# Side-chain changes in a nanobody against a protein adenylyltransferase

The starting design is a 112-residue nanobody (VHH), modelled against one helical face of a protein adenylyltransferase, whose sequence here may cover a single domain.

Target: MGFRKYKYNQIHRTSAMNLEELLRSRRAEILAIAEKYGVRNVRIFGSVARGEADDESDVDLLVEPMPGFTLLKSSAMSRELERLLGRRVDVVSERGLRERIRDRVLKEAVPL

Starting design: EVQLVESGGGLVQAGGSLRLSCVASGIIVSEVALAWYRQPPGNERDWVATIAGKLELYADSVKGRFTVSRDNAKNTLYLQMNSLEPEDTATYYCWDVERRIWGQGTLVTVSS

This is the structural model for those sequences.
Amino acid sequence: MGFRKYKYNQIHRTSAMNLEELLRSRRAEILAIAEKYGVRNVRIFGSVARGEADDESDVDLLVEPMPGFTLLKSSAMSRELERLLGRRVDVVSERGLRERIRDRVLKEAVPL
Amino acid sequence: EVQLVESGGGLVQAGGSLRLSCVASGIIVSEVALAWYRQPPGNERDWVATIAGKLELYADSVKGRFTVSRDNAKNTLYLQMNSLEPEDTATYYCWDVERRIWGQGTLVTVSS
């Protein structure tokens, strides 16, 4: 019983660090996908930005859209990033932020 | 100081091939996201392809005909262009995605 609890705690800590390490190690690839979809200024928000992410956490990305960016392109970008990262990714443009949460998201967002 | 220098453009008949080169200095091509853009006469620059890590991304109009690659020892980005069409006529530019730096461009003319 104690041995299993120890390994479980180690796995959870490793998974949280692995997500942040994954994003860092795939940074150039994430930026390449962002370039394809016409967005820039990619930032992380949500649980990853707050240091609260676990192995089931979504990745929340905040982007600055260039002309021609649409909700269809946002969905396509999310799916391509999910294939790259192996977990759910939400891509939110600055212009799509709801007024109620805008200040909080912009304050917590960190550069990729 | 980052510099990108393109070469390899020229006149080619439809159905032909060309390989463009972009020699980089001030960056390491294997560590960054690099892209090719093209500007047809009288038009805006259009995204063509991006490479980052093992990821290669292509515009729909060039998929299956163009291949982006790198030679890390020469610190050089390539664009192999096959089955060229008159619509591929443009000035081709190398682009550092994160640093937002352009090369000077190389002209490709595809004659029918």

Numbering runs sequentially along each chain, not by an antibody scheme. All structures and effects of changes come from computer prediction, not measurement.

The binder's CDR2 residues Thr50, Ala52, Leu55 and Leu57 cover target Ala28, Glu29, Ala32, Ile33 and Lys36, and Ala33 of CDR1 also meets Ala32. Framework Trp47 rests against target Lys36, while framework Tyr37 and CDR3 Trp95 hydrogen-bond to target Glu35. Also in CDR3, Val97 touches target Leu31 and Glu35, Glu98 forms a salt bridge with target Arg27, and Arg100 sits near the similarly charged target Arg40.

## G53N

G53N improves predicted binding. In CDR2, Gly53 only grazes target Glu29, whereas Asn53 lies against it and forms a hydrogen bond. An amide is a good donor for a carboxylate, which likely explains the gain. This variant becomes the working design.

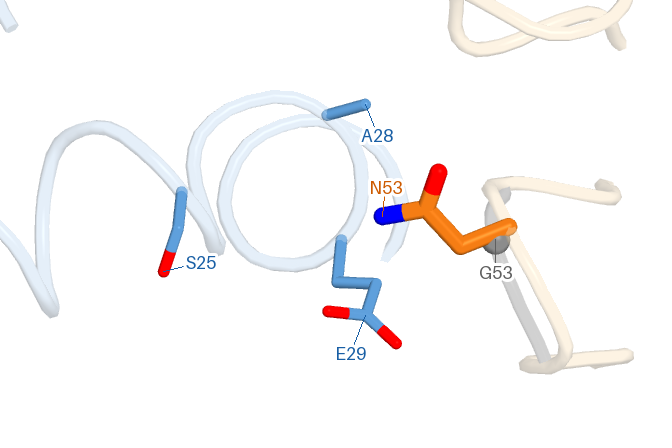
G53N beside target Ser25, Ala28 and Glu29, with the old side chain gray, the new one orange and target residues blue. The close-ups each come from a single predicted structure, whose polar contacts are dashed; the text counts only contacts that most of the models share.

## T50I/E98D

T50I/E98D is computed to be favorable. Thr50 reaches only target Ala32, but Ile50 extends to Glu35 and Lys36, plausibly covering their nonpolar stems. The shorter Asp98 keeps the salt bridge to target Arg27 and the contact with Leu31. The new contacts suggest a role for Ile50, though neither change is tested alone. Both are carried forward.

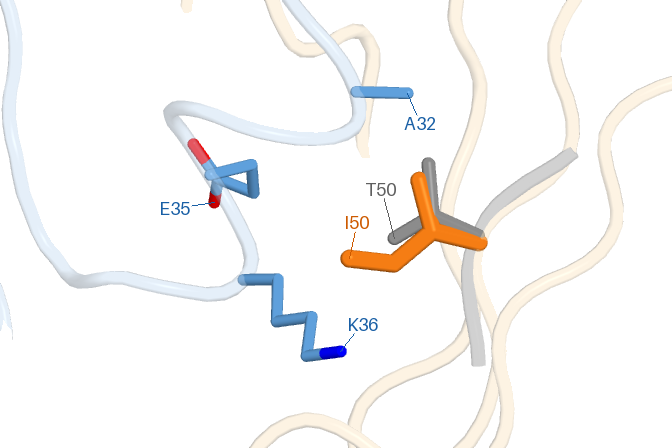
T50I with target Ala32, Glu35 and Lys36.

## I50T/A52P/L57Y

Computed binding goes down sharply with I50T/A52P/L57Y, and the variant cannot be placed reliably on the target. All three changes alter CDR2 residues that cover the helix from target Ala28 to Lys36. Proline may strain the loop and tyrosine may crowd the helix, but the causes cannot be separated.

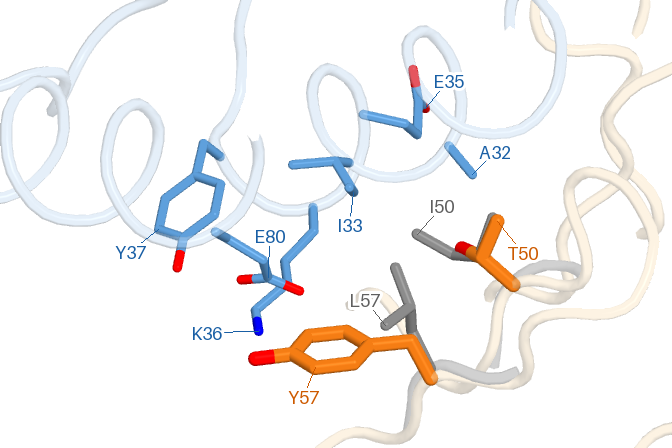
L57Y and I50T, overlaid on the working design's pose, near target Ala32, Ile33, Glu35 and Lys36.

## D98I/R100Y

D98I/R100Y is predicted to impair binding severely. Ile98 still touches target Leu31 but cannot pair with Arg27. Tyr100 removes the like charge near target Arg40, yet only brushes Arg40 and Asn41. Binder Ala33 also loses target Ala32. The missing salt bridge is a plausible cause, though not an isolated one.

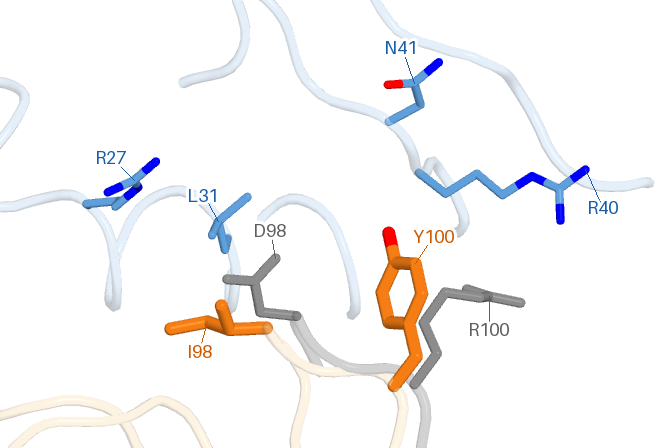
D98I and R100Y with target Arg27, Leu31, Arg40 and Asn41.

## I50L/L55V/D98N

The predicted effect of I50L/L55V/D98N is strongly negative, and no dependable pose emerges. The changes look conservative, but Leu50 shifts a branch point, Val55 shortens the side chain that meets target Glu29 and Ile33, and Asn98 removes the charge facing target Arg27. Any of these could contribute.

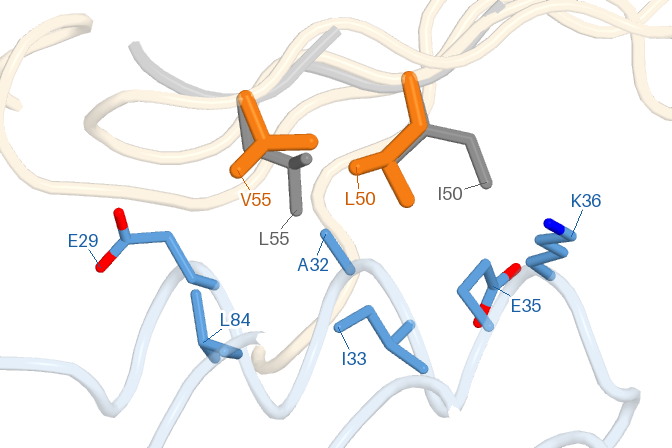
I50L and L55V, superposed on the working design's pose, near target Glu29, Ala32, Ile33, Glu35 and Lys36.

## V32L/I50L

Predicted binding is reduced with V32L/I50L. In CDR1, Leu32 skims target Ala28 just as valine does, and Leu50 meets the same target residues as isoleucine: Ala32, Glu35 and Lys36. The contacts do not explain the drop.

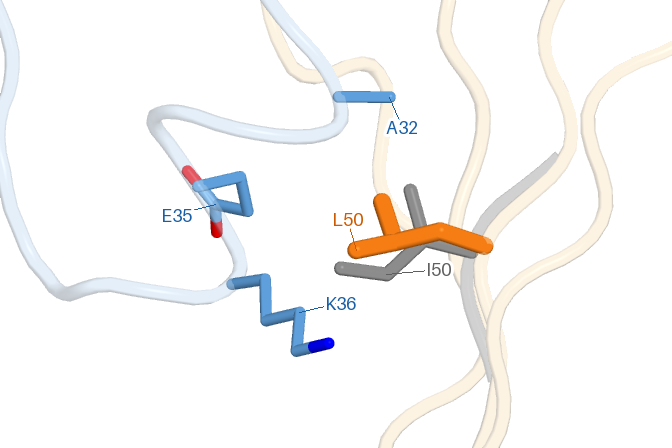
I50L with target Ala32, Glu35 and Lys36.

## A52L/L55V/L57A

A52L/L55V/L57A is computed to be highly unfavorable, leaving the binder's placement uncertain. Leu52 adds bulk where alanine lies close to target Ala28 and Glu29, while Val55 and Ala57 trim the leucines covering target Ile33. Crowding, lost hydrophobic cover or both could be responsible.

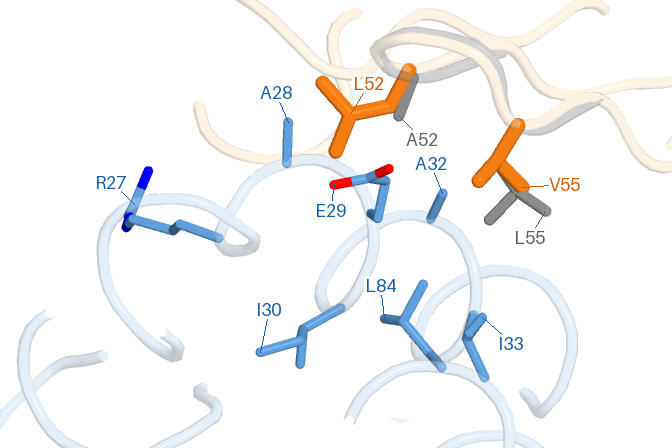
L55V and A52L, laid onto the working design's pose, near target Ala28, Glu29, Ala32 and Ile33.

## I50R/D98W

With I50R/D98W, computed binding falls steeply and no credible arrangement is found. Arg50 puts a long, charged side chain where isoleucine lies against target Ala32 and Lys36. Trp98 replaces the partner of target Arg27 with a large neutral ring. Either might disrupt the fit.

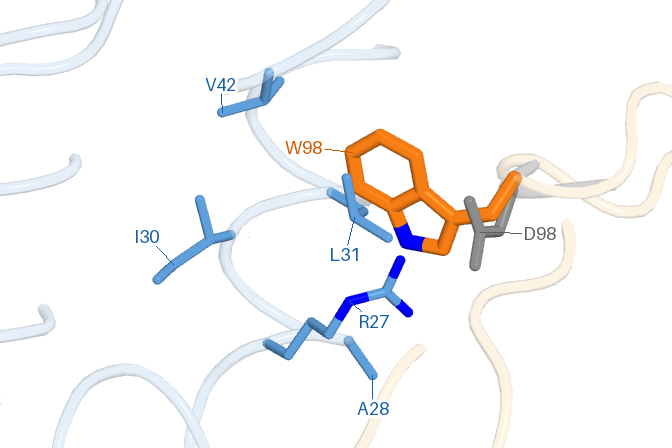
D98W, overlaid on the working design's pose, near target Arg27, Ala28 and Leu31.

## I50W/L57F

I50W/L57F greatly reduces predicted binding, and the complex has no trustworthy pose. Both of the original aliphatic side chains meet target Ala32 and Lys36. Their replacements remain hydrophobic, so the size and rigidity of the rings are likelier problems than polarity.

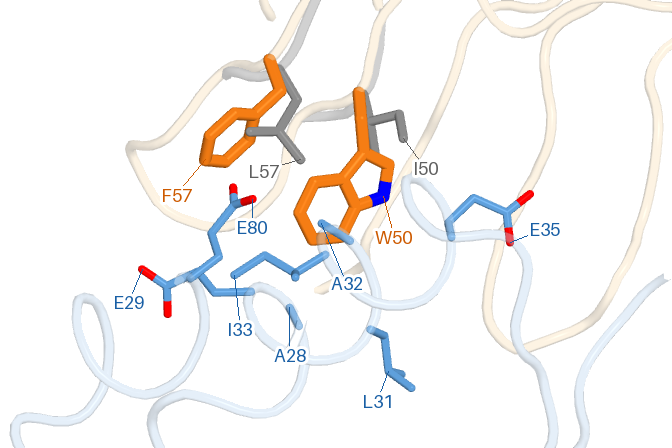
I50W and L57F, superposed on the working design's pose, near target Leu31, Ala32, Ile33 and Glu35.

## V32T/A33P/K54E

The predicted effect of V32T/A33P/K54E is positive. In CDR1, Pro33 trades alanine's contact with target Ala32 for contacts with Ala28 and Leu31, a nonpolar patch that may suit its ring. Thr32 gives up valine's faint touch on target Ala28, and CDR2 position 54 has no lasting target contact as either lysine or glutamate. No single change can be credited, and all three enter the working design.

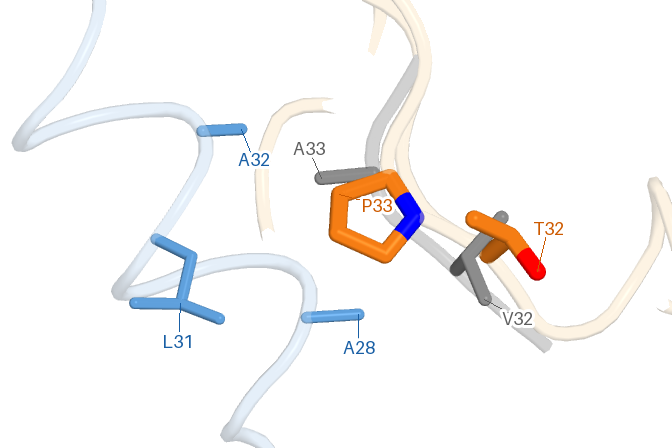
A33P and V32T with target Ala28, Leu31 and Ala32.

## I50T/L57T

Computed binding drops heavily with I50T/L57T. Thr50 retains only target Ala32, and Thr57 only Lys36, losing Ala32 and Ile33. Binder Val97 and Asp98 also come away from target Leu31. The smaller, more polar side chains appear to loosen the interface beyond CDR2.

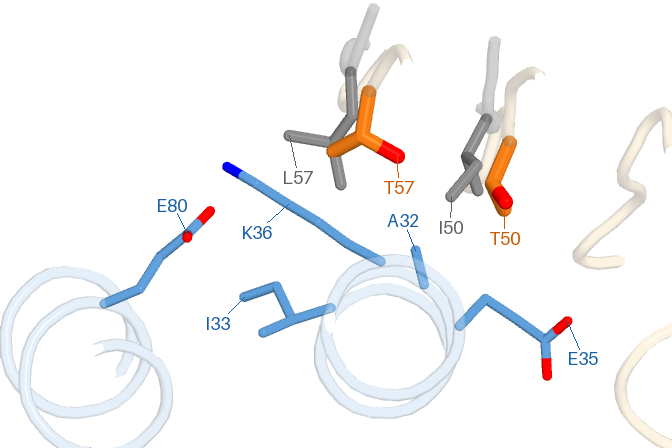
L57T and I50T with target Ala32, Ile33, Glu35 and Lys36.

## I50Y/V97K

I50Y/V97K is predicted to impair binding badly, with no reliable pose to inspect. Tyr50 brings a ring to the site over target Ala32, and Lys97 brings a charge to where valine touches target Leu31. Target Glu35 is a possible partner for the lysine, but no compensation is evident.

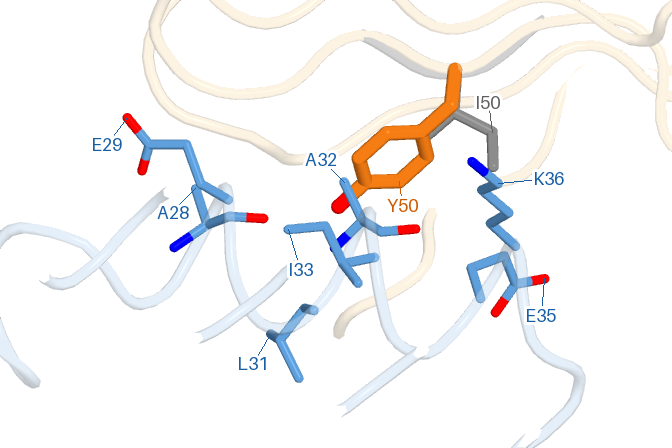
I50Y, laid onto the working design's pose, near target Leu31, Ala32, Glu35 and Lys36.

## V97T

V97T alone has a large negative predicted effect. Thr97 keeps target Glu35 but loses Leu31; binder Asp98 loses Leu31 too, and Ile50 loses target Lys36. Threonine is about the size of valine, with a hydroxyl in place of a methyl, so this position seems to need a nonpolar surface.

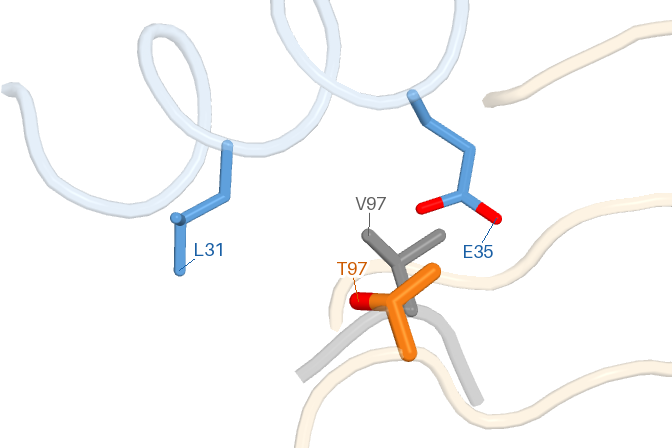
V97T with target Leu31 and Glu35.

## L57M/R100V

L57M/R100V is computed to be unfavorable. Met57 preserves leucine's contacts with target Ala32, Ile33 and Lys36. In the working design, Arg100 lies against target Arg40 despite their shared charge, and Val100 makes no persistent target contact. That loss may outweigh any relief from repulsion, although the more flexible methionine could also matter.

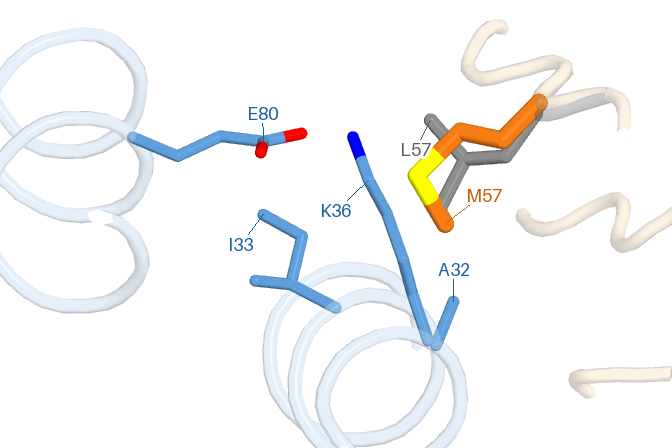
L57M with target Ala32, Ile33 and Lys36.

## P33V

P33V leaves predicted binding essentially unchanged. Val33 keeps target Ala28 and exchanges Leu31 for Ala32, while binder Val97 loses target Leu31 and Arg100 no longer rests on target Arg40. Either compact nonpolar residue seems acceptable here, and the working design keeps proline.

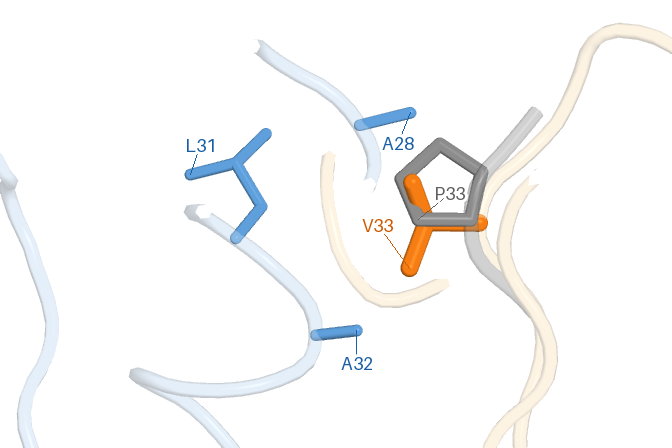
P33V with target Ala28, Leu31 and Ala32.

## I50Y

Predicted binding is sharply reduced by I50Y alone, and the pose becomes unreliable. The tyrosine ring probably does not fit where isoleucine nestles against target Ala32, Glu35 and Lys36. This change could also account for the I50Y/V97K result, so the effect of Lys97 remains unknown.

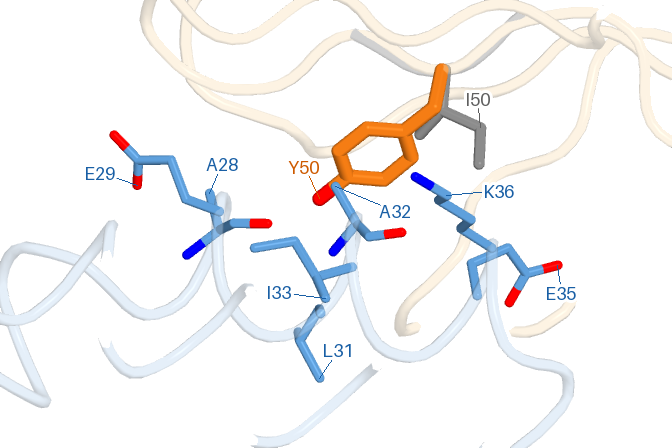
I50Y, overlaid on the working design's pose, near target Ala32, Ile33, Glu35 and Lys36.

## The final design

The best design overall carries V32T/A33P/T50I/G53N/K54E/E98D. Its predicted binding is greatly improved over the start, and its interface is modelled with confidence.

Final design: EVQLVESGGGLVQAGGSLRLSCVASGIIVSETPLAWYRQPPGNERDWVAIIANELELYADSVKGRFTVSRDNAKNTLYLQMNSLEPEDTATYYCWDVDRRIWGQGTLVTVSS

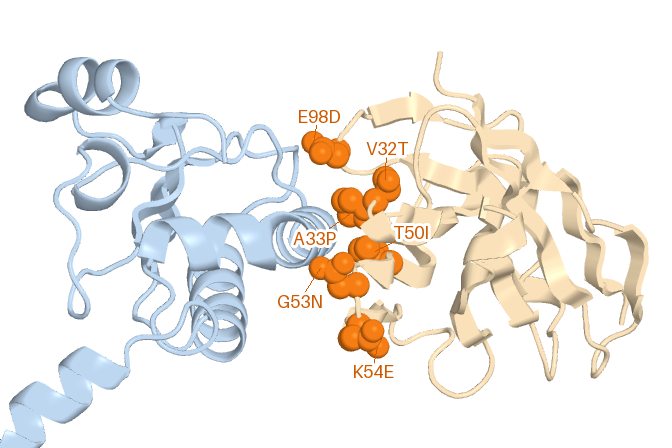
The whole final complex, with the target pale blue, the binder pale orange and side chains that differ from the start as orange spheres.

## What the predictions favor

The predictions favor compact aliphatic side chains over the target helix: Ile50 against Ala32, Glu35 and Lys36, Val97 against Leu31, and Leu55 and Leu57 around Ile33. Binder position 52 stays alanine, and position 33 accepts proline or valine.

Polar partners surround this patch. Binder Asn53 hydrogen-bonds to target Glu29, and an acidic residue at binder position 98 pairs with target Arg27. Binder Tyr37 and Trp95 bond to target Glu35, and Trp47 meets Lys36, though these three are never varied.

The clearest changes to avoid are tyrosine at binder position 50 and threonine at 97, each strongly unfavorable alone in the predictions. Evidence from combined changes also cautions against other bulky residues at 50 or 52, rings at 57, shortening the CDR2 leucines, removing the charge at 98, and replacing Arg100 merely because it faces another arginine.